Substitutions in a nanobody against L-rhamnose mutarotase

Target, bacterial L-rhamnose mutarotase: MQRKAMVIGIKPECIEEYKKYHADPWPEVLECISKGNVKNFSIFIHGTILFGYFEYYGKNLQADMKKWGENKKMQEWWNIHIPMLEPLEKGKRDDGWIYMDEIFHSI

Starting nanobody: QVQLQESGGGLVQPGGSLRLSCAASGSSSIFSFMGWYRQAPGKQRELVAAITSSRSTDYADSVKGRFTISRDNAKNTVYLQMNSLKPEDTAVYYCTASIHLSEEKYWGQGTQVTVSS

In silico complex, binder last:
């Protein structure tokens, strides 16, 4: 099992709409996440910073995420949300979310 | 297996134009991000241009107004139109692609662009 944490910025004018979509996510998106062996996927916000956390229980995370990229509904969902996001590093549009190192874990 | 194949590089005079193409194969994914990096001899690899699957774009300051990135999602192909080329643009140009939320970034083998008299 892997624990993953990541951060990205969000455009201030998009915060309300972003929250609205994630309060009522599409069933097909939830199915993709579950089929990707991901559990406890949460997105938190403070100011213009989004913090994502999830747990992965599969064998190859990148292979499972590749299947999300092949799913038409997941693509539609992402096409709505990617334009709302603001990479934290200038000139890093192709490096969306920044994954972070785990420095503490209590069992 | 995802593979990226660049084409369109070559030798061109200052002020000239080139169009780079990069086709992705080995996946039916629509990549959330596609882009171009370049690396000149003795220098670090730098981002040139990036484009999202919804066609939002970002450019390095040094190429703004001269280069245009575009993509064809049906062909899984990204393009870089390079106009008003300068000797400073001489580099190996690499195509990249990635899927949203994934840490994995795919890289092409590179295509040489040389701008000289």

The site spans target helices carrying Q62, M65, K66, G69, E70, W78, N79 and I82, a strand carrying K4, and loops that include F41 and the stretch from K90 to Y99. The nanobody meets it with all three CDR loops and some framework residues. Numbering is sequential along each chain and follows no antibody scheme.

All structures and effects on binding are a model's predictions, not measurements. Each trial modifies the incumbent, the best design so far, and is compared with it.

1. The substitutions I30->L/I99->N, in CDR1 and CDR3, have a strongly negative predicted effect. In the incumbent, I30 packs against target Q75 and shares a backbone hydrogen bond with G69, while I99 rests on target K66 and W78. The variant has no reliable placement, so its contacts cannot be read. Losing a hydrophobic side chain beside the tryptophan may be costly, but either substitution could be responsible.

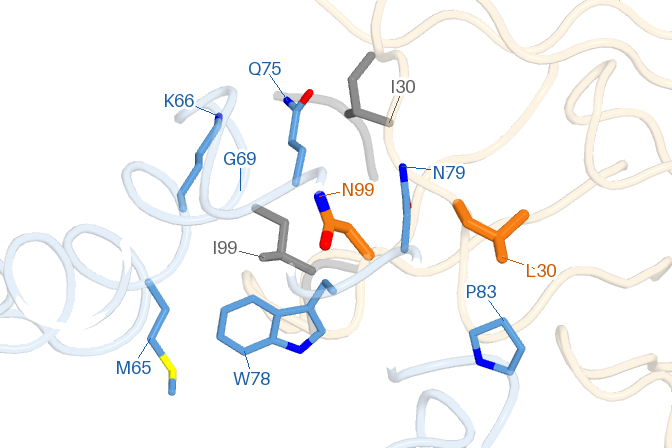
I30->L/I99->N near target K66, G69, Q75 and W78, with old side chains in gray, new ones in orange and target residues in blue. In every panel, a dashed line is a polar contact in that particular model; a bond that most other predictions lack is treated as absent in the text.

2. G26->L/E104->L, again in CDR1 and CDR3, is predicted to destabilize the complex severely. Binder G26 only grazes target K66, and E104 lies against target Q62. With the two leucines, the model cannot settle on a binding arrangement. Both add hydrophobic surface beside polar target residues, a plausible but unconfirmed source of trouble.

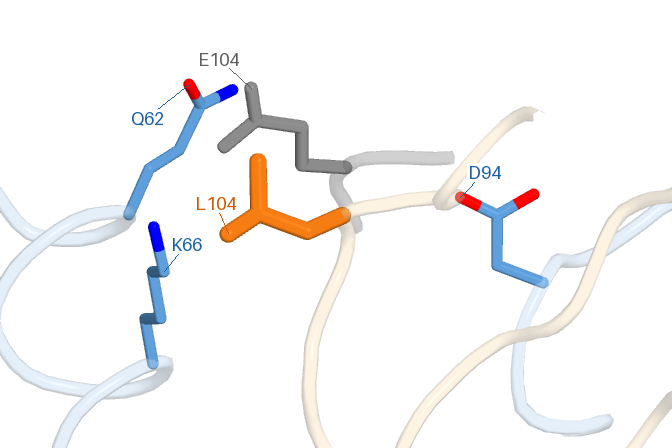
E104->L with target Q62, K66 and D94.

3. For T96->S/Y106->T in CDR3, the predicted effect is about neutral, and the incumbent stays. The serine forms a hydrogen bond to target D94, which the threonine only brushed. Binder position 106 gives up a marginal contact with target K66, and binder I99 also leaves that lysine. These small gains and losses may cancel.

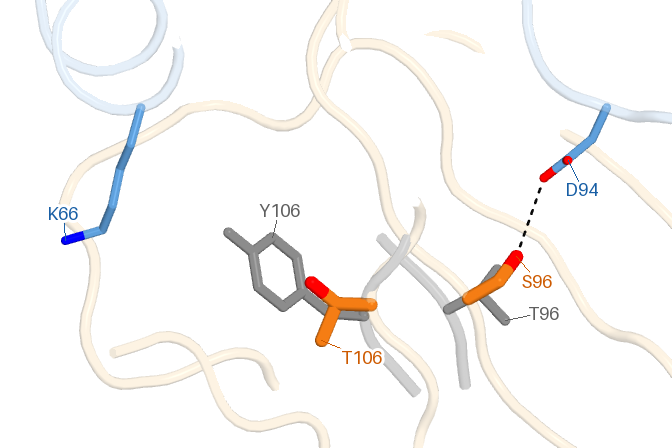
T96->S/Y106->T with target K66 and D94.

4. With F33->S/A50->G, in CDR1 and CDR2, the predicted effect is negative. The F33 ring lies against target I82, R93 and D94, whereas serine reaches only D94, hydrogen-bonding to its backbone. Glycine nearly loses the alanine's contact with D94. Binder T52 also leaves target I82, and S53 loses its bond to target N79. One new hydrogen bond apparently cannot replace so much packing.

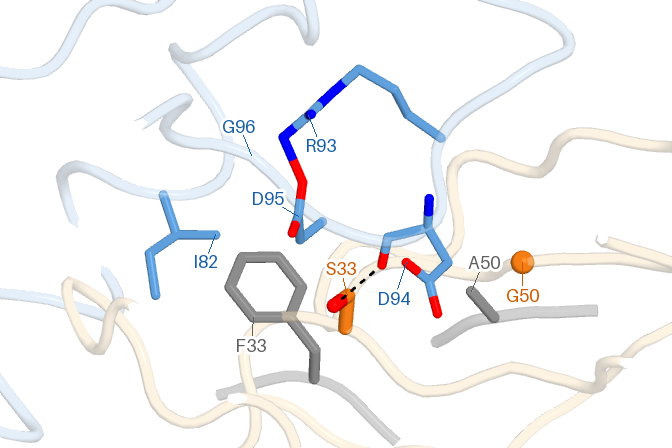
F33->S/A50->G with target I82, R93, D94, D95 and G96.

5. S29->M/H100->Y, in CDR1 and CDR3, is predicted to stabilize the complex, and this design becomes the incumbent. Tyrosine keeps the histidine's contacts with target W78 and I82 and extends to L85 and W97, so the larger ring seems to fill this hydrophobic patch better. Methionine gives up the serine's hydrogen bond to the target K66 backbone but lies along G69 and E70. Binder Y37 gains a bond to the target D94 backbone, and I99 shifts from target K66 to M65. The two substitutions share the credit.

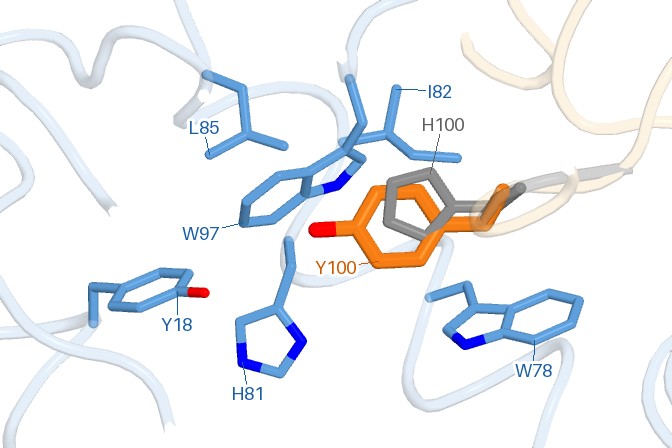
H100->Y with target W78, H81, I82, L85 and W97.

6. The predicted effect of S27->R/L101->Q is strongly negative. In CDR1, arginine loses the serine's hydrogen bond to target E70 and finds no lasting partner, despite its complementary charge. In CDR3, leucine sits among target F41, W68 and W97. Glutamine keeps W97 and the backbone bond to target Y99, but exchanges the other two rings for M6. A polar amide probably suits this aromatic pocket poorly. Framework Y37 also loses its hold on target D94.

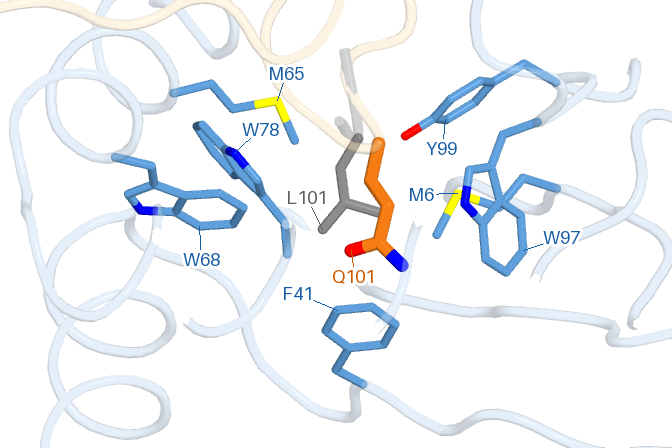
L101->Q with target M6, F41, W68, W97 and Y99.

7. M29->H/Y106->N is predicted to destabilize the complex greatly. Histidine keeps target G69, leaves E70, and both packs on K66 and bonds to its backbone. In this incumbent, binder Y106 rests on target Q62, a contact that asparagine does not maintain. Binder V2 also loses target K66. These modest exchanges do not explain the size of the decline.

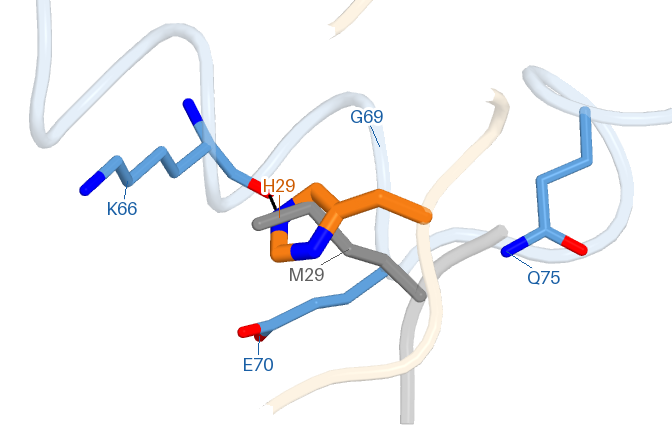
M29->H with target K66, G69, E70 and Q75.

8. In CDR2, S53->W/D58->A has a negative predicted effect. Tryptophan still touches target N79 but lacks the serine's hydrogen bond to it. Alanine gives up both the aspartate's packing on target K90 and its bond to the G91 backbone. CDR2 thus loses two polar links, which new contacts elsewhere, including binder S102 to target Q62, do not seem to offset.

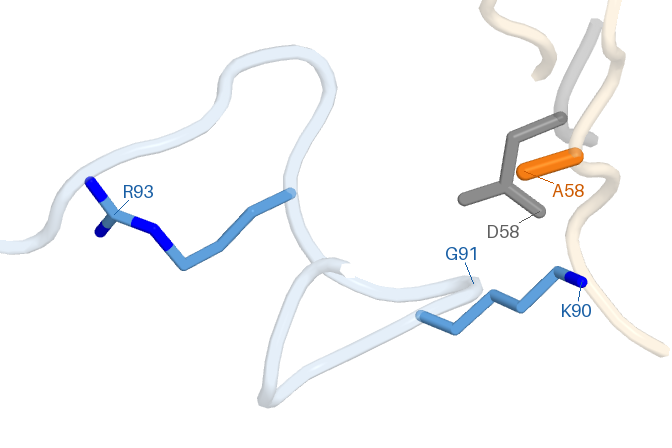
D58->A with target K90, G91 and R93.

9. E103->Q/Y106->Q in CDR3 is predicted to destabilize the complex. Glutamine at 103 has nearly the shape of glutamate and still packs on target Y99, but without a charge it loses the salt bridge to target K4. Glutamine at 106 makes no stable contact with target Q62. The missing ion pair is a likely contributor, although its share is not isolated.

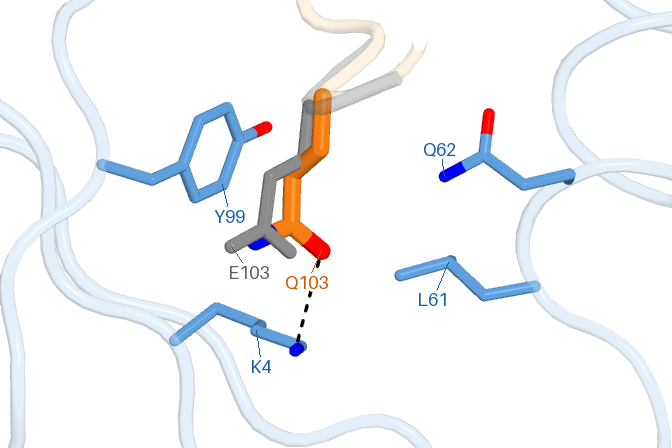
E103->Q with target K4, Q62 and Y99.

10. For Y100->V/Y106->E, also in CDR3, the predicted effect is negative. Valine touches target W78 and I82 but falls short of L85 and W97, suggesting that this patch calls for reach as well as hydrophobicity. Glutamate at 106 loses the tyrosine's contact with target Q62, and binder V2 again comes away from target K66.

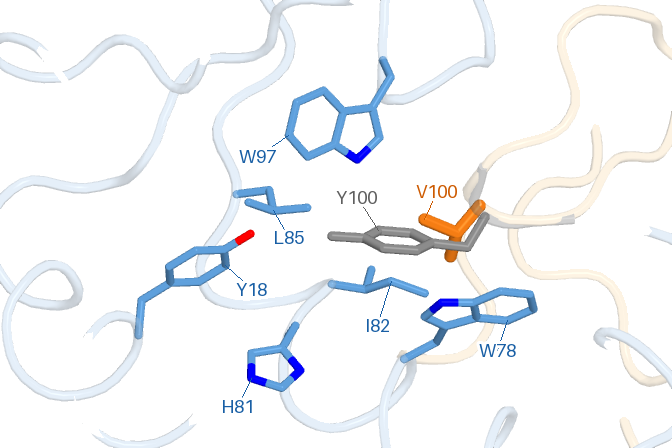
Y100->V with target W78, I82, L85 and W97.

11. G35->E/Y106->T brings a large negative predicted effect. The CDR1 glycine just skirts target D94, and glutamate only brushes R93 and D94, forming no salt bridge. Threonine loses target Q62, while binder S27 and M29 lose their contacts with target E70 and G69, respectively. Y106->T was tolerated in trial 3, albeit in another background, so suspicion falls on the new carboxylate near target D94.

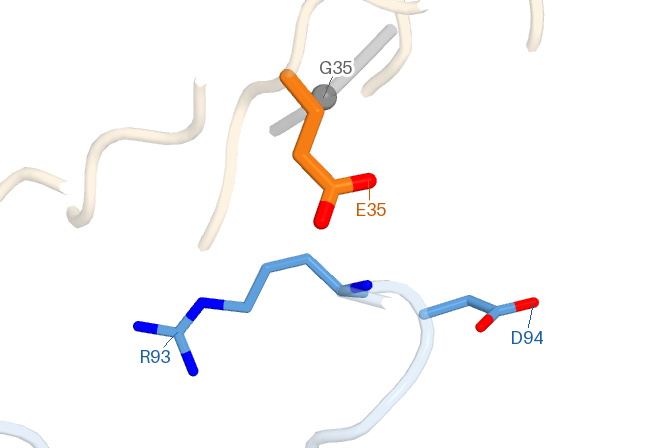
G35->E with target R93 and D94.

12. The CDR3 pair T96->L/Y100->R is predicted to destabilize the complex severely. In this incumbent, binder T96 hydrogen-bonds to target D94, whereas leucine can only pack against it. Arginine, like valine, retains target W78 and I82 but misses L85 and W97, and it brings a charge to a hydrophobic surface. Binder Y37 also loses its packing on target D94 and its bond to that residue's backbone.

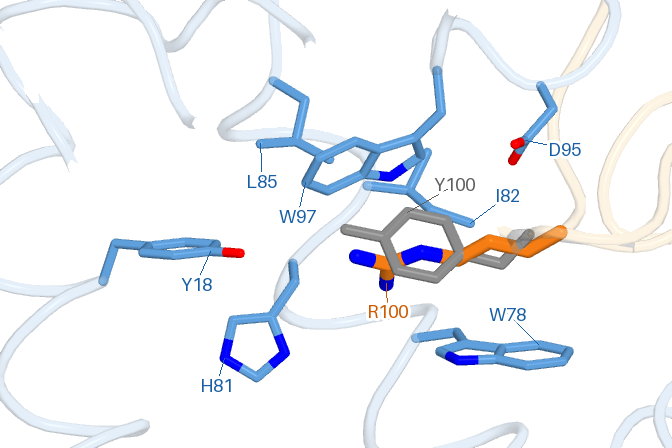
Y100->R with target W78, I82, L85, D95 and W97.

13. With F33->Y/D58->Q, in CDR1 and CDR2, the predicted effect is positive, and both substitutions enter the incumbent. The ring at 33, which by now lies on target D95 and G96, keeps that packing and adds a hydrogen bond to the D95 backbone. Glutamine leaves target K90 but keeps the bond to the G91 backbone, adding bonds to the R93 backbone and to D95. A neutral amide can donate hydrogen bonds and presumably approaches this acidic loop more easily than aspartate. Binder T52 gains target D95, while Y37 and L47 lose contacts with D94.

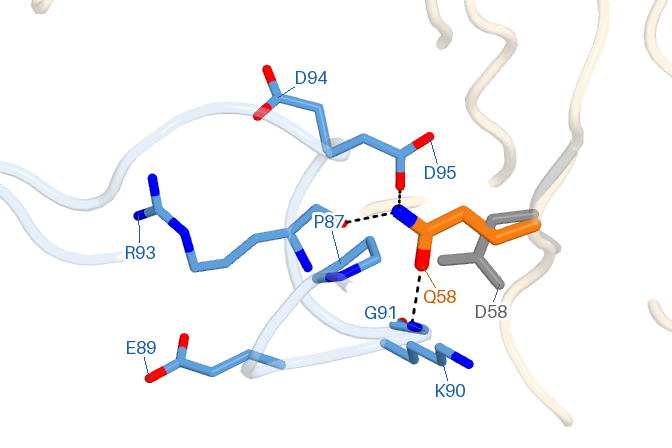
D58->Q with target K90, G91, R93, D94 and D95.

14. Y59->V/S102->L, in CDR2 and CDR3, has a negative predicted effect. Valine loses the tyrosine's faint contact with target G91. Leucine packs on target L61, Q62 and M65, where serine made only glancing contacts. However, binder T52 and Q58 lose their packing and hydrogen bond, respectively, with target D95. Loosening CDR2 may outweigh both the leucine's packing and the contacts Y33 and Y37 make with target D94.

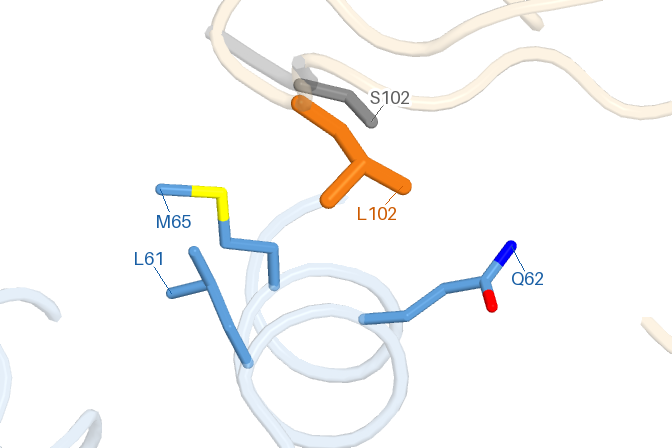
S102->L with target L61, Q62 and M65.

15. E103->D/E104->V in CDR3 is predicted to destabilize the complex markedly. Aspartate keeps the charge but is one carbon shorter, and it loses both the salt bridge to target K4 and the packing on target Y99. Valine packs on target Q62 and K66, where glutamate only grazed Q62. The nanobody also shifts on the target, breaking the bonds from binder S27 and I30 to target E70 and Q75. With trial 9, this suggests that position 103 needs both charge and length.

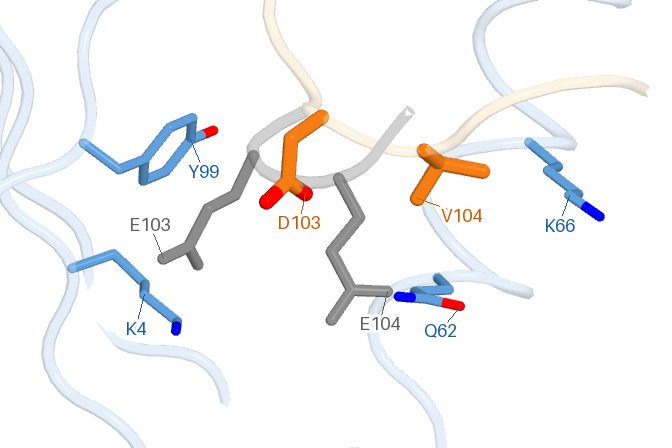
E103->D/E104->V with target K4, Q62, K66 and Y99.

16. For S98->R/K105->S in CDR3, the predicted effect is positive, making this the new incumbent. The salt bridge to target D94 passes from binder K105 to R98, which also packs on target G96. The old S98 and new S105 each only brush D94. Like the lysine, the arginine sits close to the positive charge of target R93, so the gain may come from a better-placed bridge and extra packing. Binder Y33 also gains contact with target D94.

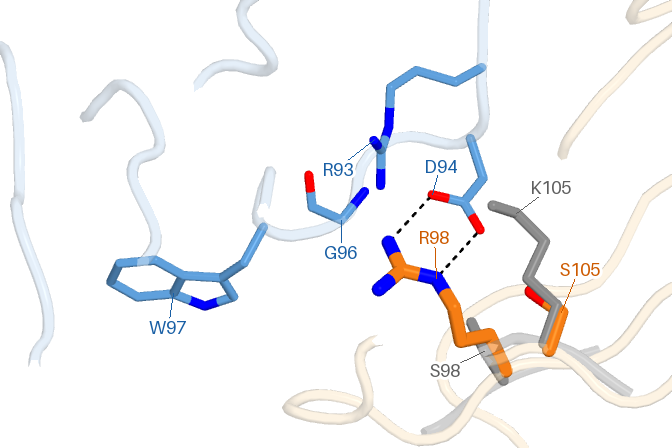
S98->R/K105->S with target R93, D94, G96 and W97.

This incumbent is the best design overall. It carries S29->M/F33->Y/D58->Q/S98->R/H100->Y/K105->S and is predicted to bind far better than the starting nanobody, with a confidently modelled interface.

Final nanobody: QVQLQESGGGLVQPGGSLRLSCAASGSSMIFSYMGWYRQAPGKQRELVAAITSSRSTQYADSVKGRFTISRDNAKNTVYLQMNSLKPEDTAVYYCTARIYLSEESYWGQGTQVTVSS

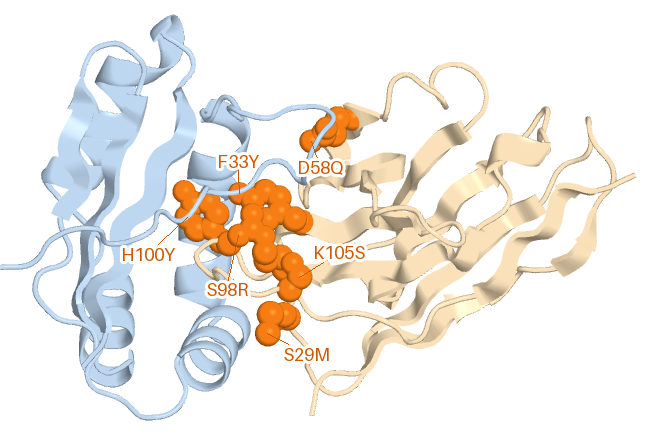
The final complex, with the target in pale blue, the nanobody in pale orange and side chains that differ from the start as orange spheres.

Because the substitutions came in pairs, the preferences at single positions are inferences. The predictions favor a hydrophobic core in CDR3: binder I99 against target M65 and W78, a large aromatic at 100 spanning W78, I82, L85 and W97, and leucine at 101 against F41 and W97. Beside it, they favor glutamate at 103 to pair with target K4.

Along the target's G91 to G96 loop, they favor hydrogen-bond donors and a well-placed positive charge: binder Y33, Y37 and Q58, with R98 pairing with target D94. On the helices, the best design keeps serines at 27 and 53 for target E70 and N79, methionine at 29 along G69 and E70, and tyrosine at 106 against Q62.

The predictions argue against polar side chains at binder positions 99 and 101, small or charged ones at 100, an added acid near target D94, and shortening or neutralizing E103. They also discourage trading hydrogen-bonding residues for bulk, since extra packing in one place often comes with lost contacts elsewhere.